Side-chain edits in a minibinder against a DUF3168 domain-containing protein

The target was the DUF3168 domain-containing protein of Andreprevotia chitinilytica.

Target sequence: MNRLTELVAMLQAVVGEHVYPEVAPEGTPTPYATWQVISEVPENRLAGGACAWTFRIQVNVWAERFAEARSFADALVNVLPVAWCVSMRSSDRDEETTLYRQVLVLMTLDV

Starting binder sequence: SSEYFKKLFKGMSSKEIYEKIKEMLREKGYKKEKNIKKIAKTIVDRFENGEEDIAYAYSYYNFLN

Modelled complex:
């Protein structure tokens, strides 16, 4: 899976070694990132052209402070290759862990 | 690759694969059963739905790497 390998490498360059699908192990030190595939959308549904797949992937960047999480998310956006785009950004704070999260939904334009 | 994933679990039922993945997640330091079950179910569901490359990627970055 070349696109997911590429994503993990980009995340590791930004936050370091702690990058996990969906859920990080308990006790993982911040900053860390998680990622999950939300959907695969055939390109022909969007434009009527040749069949292609577009991945929508949620990325979560977690840190102890808002500004820290935001800085890591900004760094990720700044290093995205042209094949990737950001379709949505949001932020929240987890009540249980008190960690701040930056949410990015990414799409790859090429499959 | 998905071929390595298939070889690792060759001859196992979906239930057997699910239990094996849970064991491997515990070895990697996952402790909350809710999270372990969620990850393992996601991987098995992806595999059963024909999304084998995604199932492999989830497995690789959780316990196969």
């Amino acid at each position: 899976m070349n696109r997911l390998t590429e994503l993990v490498a980009m995340l590791q360059a930004v936050v370091g070694e702690h990058v996990y699908p969906e859920v990080a192990p308990e006790g993982t030190p911040t900053p860390y990132a998680t990622w999950q595939v939300i959907s695969e959308v055939p390109e022909n549904r969007l434009a009527g052209g040749a069949c292609a797949w577009t991945f929508r992937i949620q990325v979560n960047v977690w840190a102890e402070r808002f500004a820290e999480a935001r800085s890591f998310a900004d760094a990720l956006v700044n290093v995205l290759p042209v094949a990737w785009c950001v379709s949505m950004r949001s932020s929240d704070r987890d009540e249980e862990t008190t960690l701040y999260r930056q949410v990015l939904v990414l799409m790859t334009l090429d499959v | 690759s998905s071929e390595y994933f298939k070889k690792l679990f060759k001859g196992m039922s979906s239930k057997e694969i699910y239990e094996k993945i849970k064991e491997m997640l515990r070895e990697k330091g996952y402790k909350k059963e809710k999270n372990i079950k969620k990850i393992a179910k996601t991987i098995v569901d992806r595999f059963e739905n024909g999304e084998e490359d995604i199932a492999y990627a989830y497995s690789y970055y959780n316990f196969l790497n």

Every structure and outcome below came from computation, and none was measured in an experiment.

1. The first mutant carried K31E/D53E. In the starting design, the initial baseline, the backbone of loop residue K31 hydrogen-bonded to target E26, and D53 in helix 4 grazed target M1. The pair was predicted to be harmless but no improvement, and was not kept. E31 retained the bond despite the like charge nearby, probably because a backbone bond depends little on the side chain. E53 made no steady contact, and binder Y61 gained a hydrogen bond to target T5.

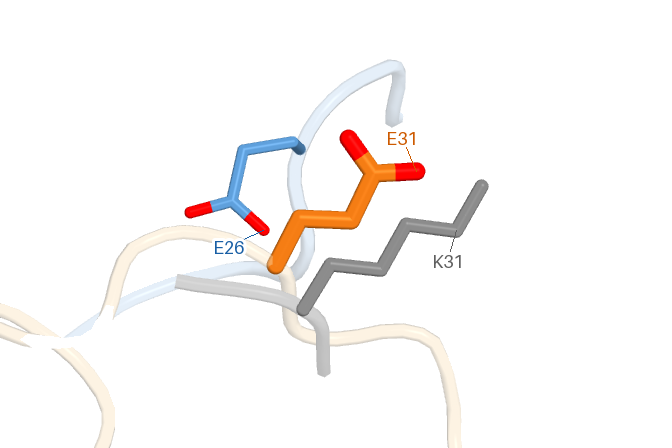
K31E beside target E26, with the old side chain in gray, the new one in orange and the target in blue. Only one of the repeated predictions is pictured each time, with dashes for its possible hydrogen bonds; the text counts only contacts that most of the models share.

2. N35L/I54F changed N35 in helix 3, which lay against target V23, and I54 in helix 4, which rested on target V37 and E40. This mutant was predicted to be harmful and was dropped. It could not be placed reliably on the target, so no contacts explained the loss.

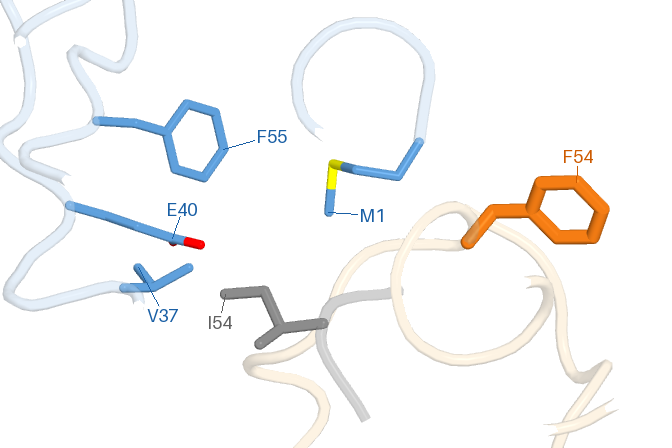
I54F overlaid on the baseline pose, near target V37, E40 and F55.

3. Y30L/Y61W replaced two tyrosines. Loop residue Y30 hydrogen-bonded to the backbone of target V23 and covered target A24 and P25, while Y61 in helix 4 met target V8, P21 and W35. The edits were rejected as harmful in the prediction, which left the binding mode uncertain. Leucine cannot supply tyrosine's hydroxyl, and tryptophan may have been too bulky.

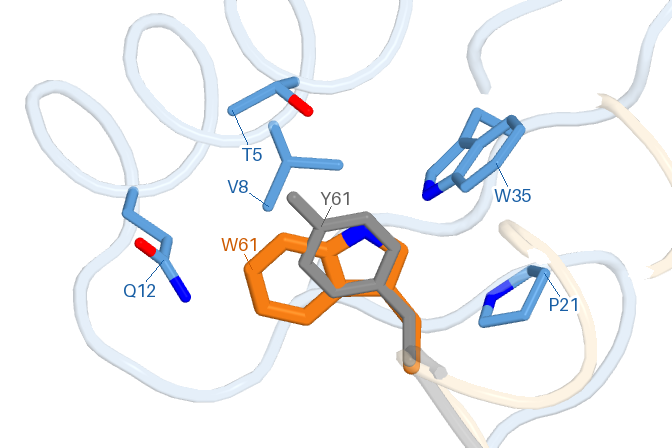
Y61W among target V8, P21 and W35.

4. Y30V/Y58I altered the same loop tyrosine along with Y58 in helix 4, which touched target P21, E22 and W35 and hydrogen-bonded to the backbone of target V37. Predicted to be very harmful, the mutant was discarded. No dependable complex emerged, plausibly because short, branched side chains replace neither a ring's broad surface nor a hydroxyl's bond.

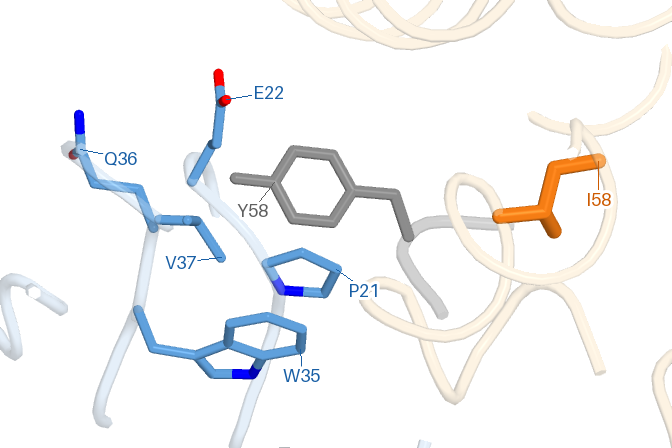
Y58I overlaid on the baseline pose, with target P21, E22, W35 and V37.

5. In K31L/I39K, the edits fell on the loop lysine bonded to target E26 and on I39 in helix 3, which contacted target V23. The combination was predicted to be severely harmful, and the baseline stood. Its placement was unresolved, though a charge against nonpolar V23 could have been costly.

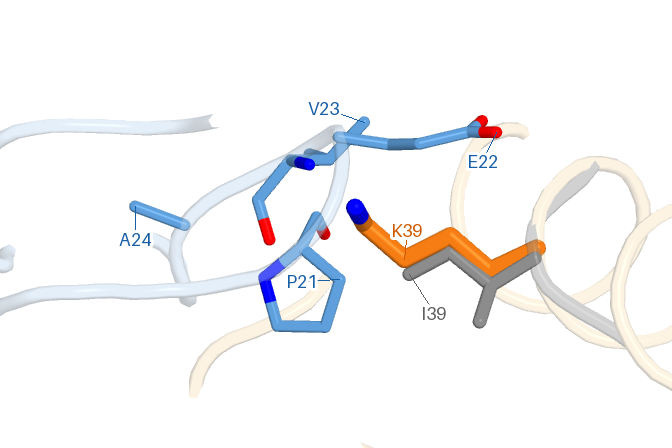
I39K overlaid on the baseline pose, beside target P21 to A24.

6. G29D/K32E/E51I/N62K altered charge at three loop positions and one in helix 4. G29 had brushed target P25 and E26, K32 had bonded to target E26 and formed a salt bridge with target E96, E51 had lain near target E40, and N62 had touched target P21. The set was predicted to be harmful and was not adopted. No trustworthy pose resulted, but reversing the charge at 32 may have turned attraction to E96 into repulsion.

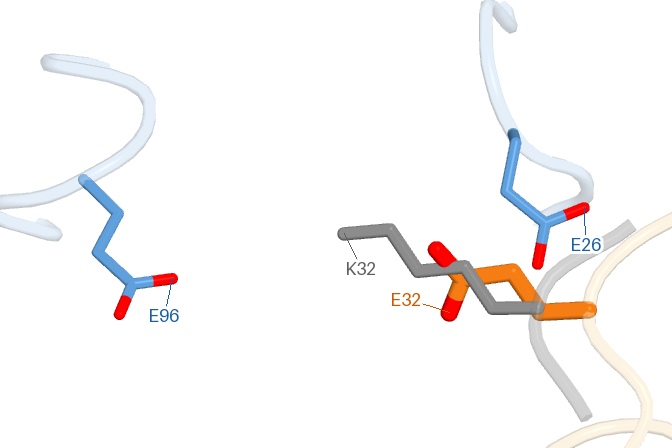
K32E with target E26 and E96.

7. A57Q/N62T edited helix 4, where A57 only skimmed target L4 and W35, and N62 lay on target P21. This pair was predicted to be very helpful and became the baseline. Q57 packed against L4, T62 stayed on P21, and binder T42 gained contact with target E22. Glutamine's reach or the fit of threonine's methyl group to the proline ring could have been responsible.

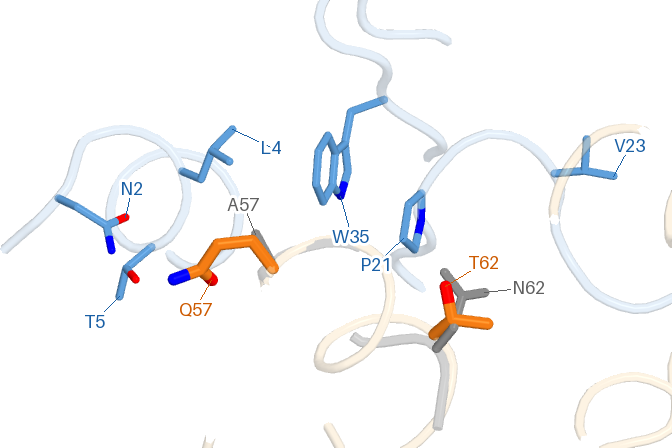
A57Q/N62T near target L4, P21 and W35.

8. K31Y/N35M/Y61F/T62V spanned two patches. Binder K31 and N35 had hydrogen-bonded to target E26, with N35 also touching target V23; Y61 had met target V8, P21 and W35, and T62 had shared P21. A strongly harmful effect was predicted, so the baseline remained. Without a credible complex the cause was unclear, although losing the amide at 35 was one candidate.

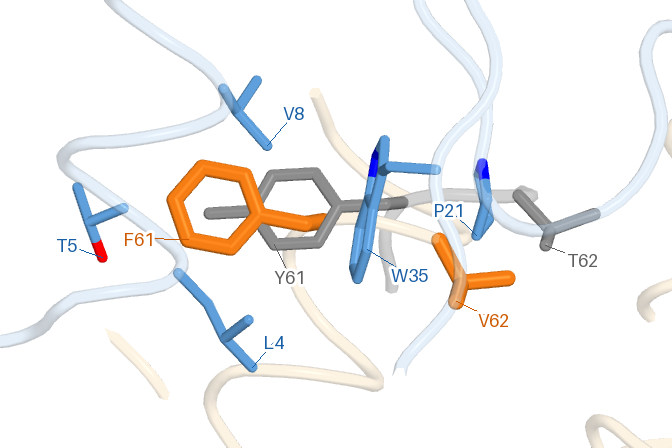
Y61F/T62V facing target V8, P21 and W35.

9. K31N/I39W revisited the lysine bonded to target E26 and the isoleucine on target V23. The mutant was predicted to be very harmful and was set aside. N31 kept the backbone bond, W39 spread across target P21, E22 and V23, and binder R46 gained a salt bridge to E22. However, binder K32 lost its backbone bond to E26, N35 left V23 and T42 left E22. The large indole may have won its contacts by displacing its neighbours.

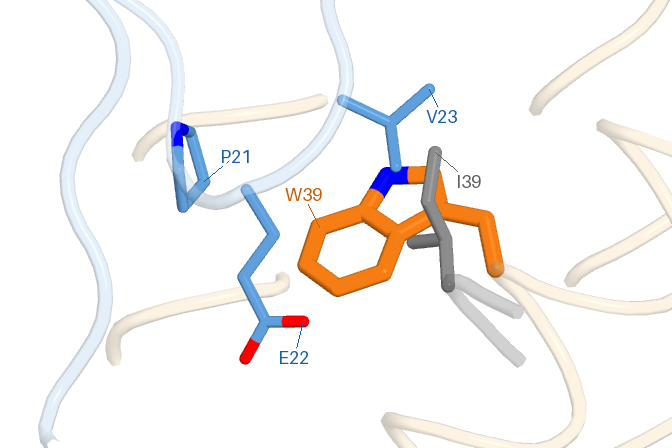
I39W against target P21, E22 and V23.

10. Y30T/I39Y changed two residues that touched target V23, with Y30 also covering target A24 and P25. Severe harm was predicted, and neither edit was retained. The pose was uncertain; losing the ring at 30 and adding bulk at 39 were both plausible causes.

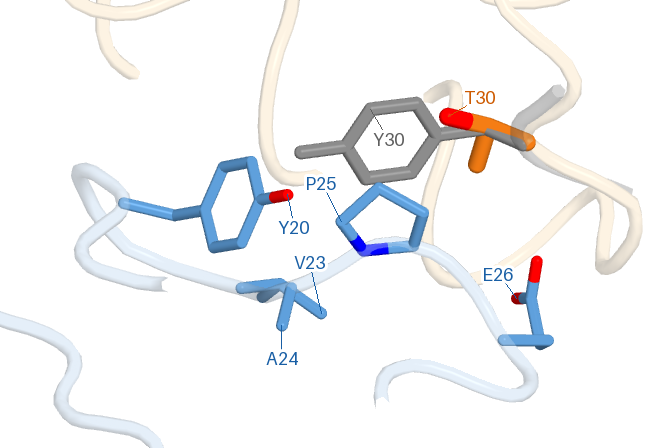
Y30T overlaid on the baseline pose, along target V23 to E26.

11. R46F/Y61F replaced R46 in helix 3, which touched target V37 and hydrogen-bonded to its backbone, and the tyrosine on target V8, P21 and W35. Predicted to be helpful, this mutant became the baseline. F46 still met V37, F61 added target T5 to the tyrosine's contacts, and binder Q57 gained a hydrogen bond to target N2. Both largely nonpolar sites apparently accepted a plain ring, though neither edit was tested alone.

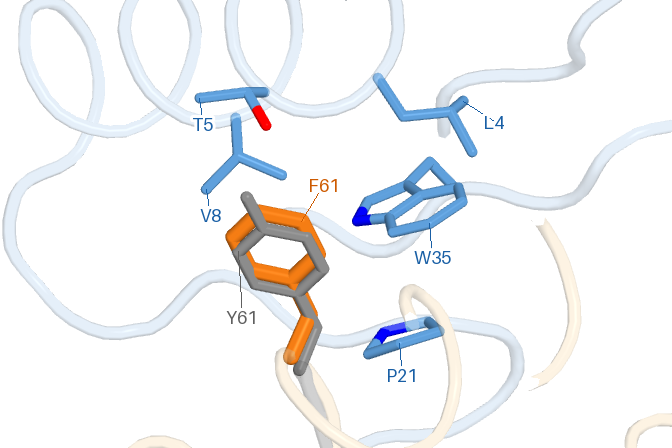
Y61F among target T5, V8, P21 and W35.

12. Y30A/K38L changed the tyrosine lying along target V23 to P25 and a helix 3 lysine that touched V23. The result was predicted to be very harmful and was not carried forward. A30 merely grazed target E26, and L38 target E22. Binder K32 lost its salt bridge to target E96, N35 its bond to E26, and I54 its contact with target E40, suggesting that the replaced residues had helped seat the wider interface.

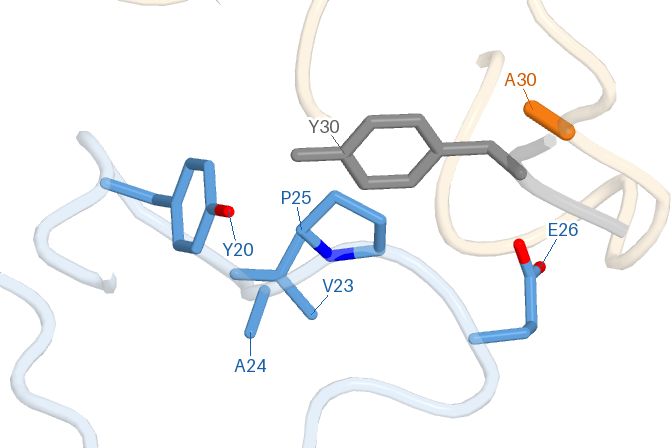
Y30A near target V23 to E26.

13. Y30E/F46Y/I54F/F61I combined another edit of that tyrosine with changes to F46 on target V37, I54 on target E40 and F55, and F61 on target T5, V8, P21 and W35. Together they were predicted to be severely harmful, leaving the baseline unchanged. No reliable arrangement was found, and the blame could not be apportioned.

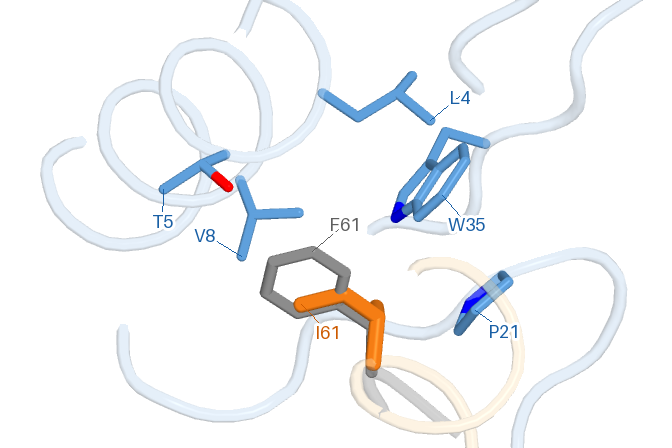
F61I overlaid on the baseline pose, with target T5, V8, P21 and W35.

14. K31R/Q57I altered the lysine bonded to target E26 and the glutamine that bonded to target N2 and touched target L4. The pair was predicted to be harmless, without benefit, and was not adopted. R31 kept the backbone bond and leaned on E26, while I57 held L4 without the N2 bond, which therefore seemed dispensable. Binder F46 and Y58 lost packing against target V37, as did I54 against target E40.

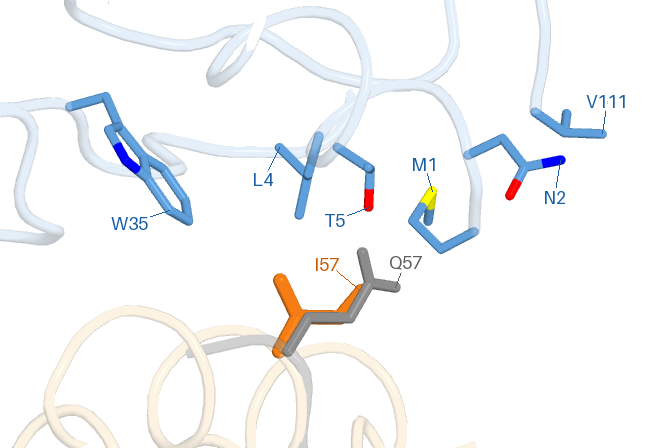
Q57I beside target M1, N2 and L4.

15. In I21L/I39V/D53E/Q57A, neither I21 in helix 2 nor D53 had a steady target contact, whereas I39 touched target V23 and Q57 met target N2 and L4. The set was predicted to be helpful and became the baseline. L21 stayed off the interface, V39 kept V23, and A57 packed against target M1, which E53 brushed. Binder K38 gained target E22 and I54 exchanged target E40 for V37, while F46 lost that valine and Y58 lost a hydrogen bond to E22. Smaller side chains may have let the helices settle differently, but the contacts singled out no edit.

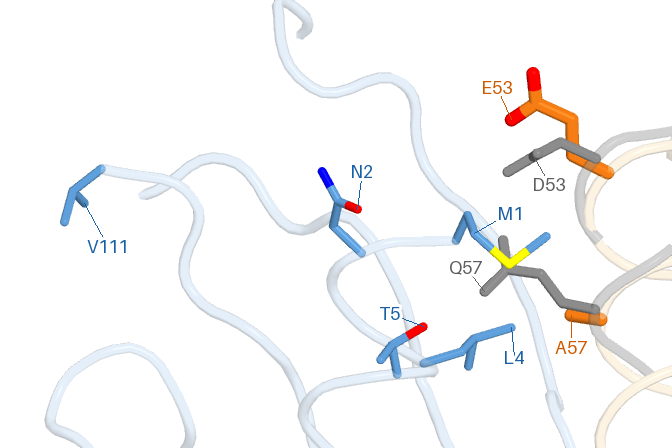
Q57A/D53E near target M1, N2 and L4.

16. F61L/N65Y replaced the ring on target T5, V8, P21 and W35 and the terminal asparagine, which lightly touched target V8 and Q12. The prediction was of great harm, and the baseline was kept. L61 met target L4, V8 and W35 but not T5 or P21, and Y65 lay on Q12. Binder Y58 gained contacts with target E22 and V37, but K38, V39 and I54 lost theirs with target E22, V23 and V37, respectively. Leucine may have filled the ring's site poorly, or the added tyrosine may have shifted the binder.

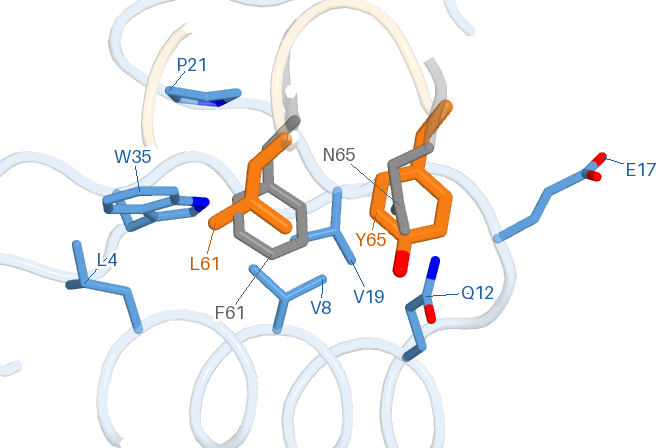
F61L/N65Y with target L4, V8, Q12, P21 and W35.

17. Y30V/Y58F edited the tyrosines that hydrogen-bonded to the target backbone at V23 and V37, respectively. This mutant was predicted to be very harmful and was rejected. Its binding mode was undetermined. Keeping a ring at 58 did not suffice alongside V30, but the worth of the Y58 hydroxyl alone remained unknown.

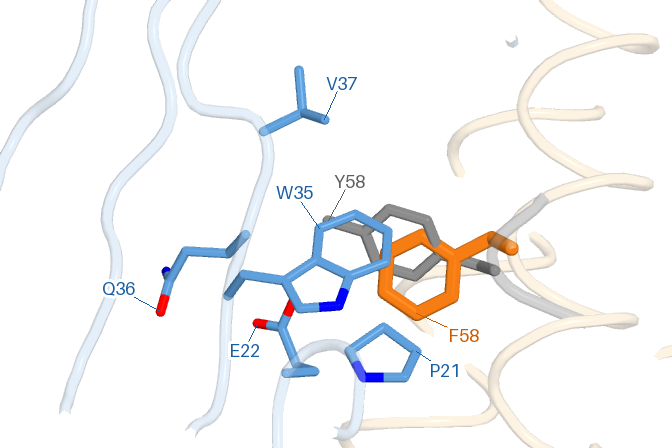
Y58F overlaid on the baseline pose, near target P21, W35 and V37.

18. Y30I/I54T changed the tyrosine along target V23 to P25 and the isoleucine on target V37 and F55. Predicted to be strongly harmful, the pair was dropped. I30 touched only V23, and T54 hydrogen-bonded to target E40. Binder K31, K32 and N35 lost their hydrogen bonds to target E26, although G29 gained a backbone bond to it, K31 packed against it and F46 regained V37. The loop appeared to rearrange without its tyrosine, and lost nonpolar packing at 54 may have added to the cost.

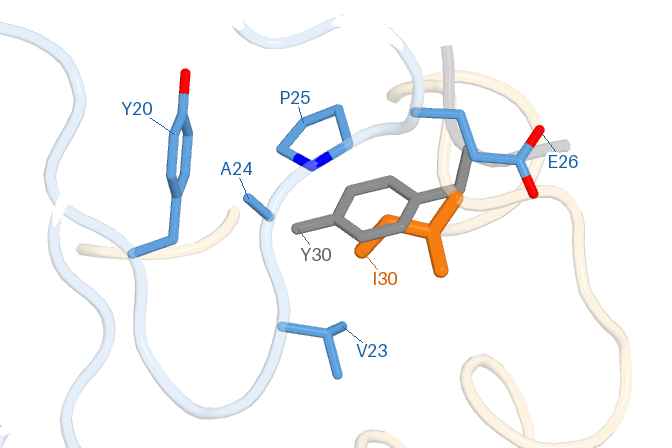
Y30I alongside target V23 to E26.

The best design was mutant 15, predicted to be far better than the start and modelled with a confident interface. Its net edits were I21L/I39V/R46F/D53E/Y61F/N62T, position 57 having returned to alanine.

Final binder sequence: SSEYFKKLFKGMSSKEIYEKLKEMLREKGYKKEKNIKKVAKTIVDFFENGEEEIAYAYSYFTFLN

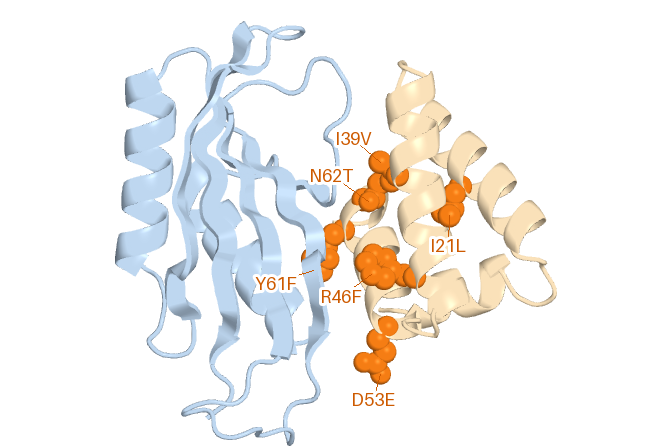
The whole final complex, with the target in pale blue, the binder in pale orange and the side chains that differ from the start as orange spheres.

The predictions favored a binder that covered the target's P21 to E26 stretch and the nonpolar surface around target V8, W35 and V37 with three rings. These were tyrosines at binder positions 30 and 58, each also bonded to the target backbone, and phenylalanine at 61, where tyrosine also served. Around them, the favored binder had a compact aliphatic residue at 39 against target V23, isoleucine at 54 against target V37 and F55, and threonine at 62 against target P21. Binder K32 and N35 supplied polar links to target E26, and K32 and K34 paired with target E96, while positions 31 and 57 allowed some variety.

The predictions disfavored mutants that replaced binder Y30, N35, I54 or Y58, put bulk or charge at 39, reversed the charge at 32, or placed an aliphatic residue or tryptophan at 61. Because every mutant combined edits, these preferences were inferences from the combinations, best supported where they recurred, as at position 30.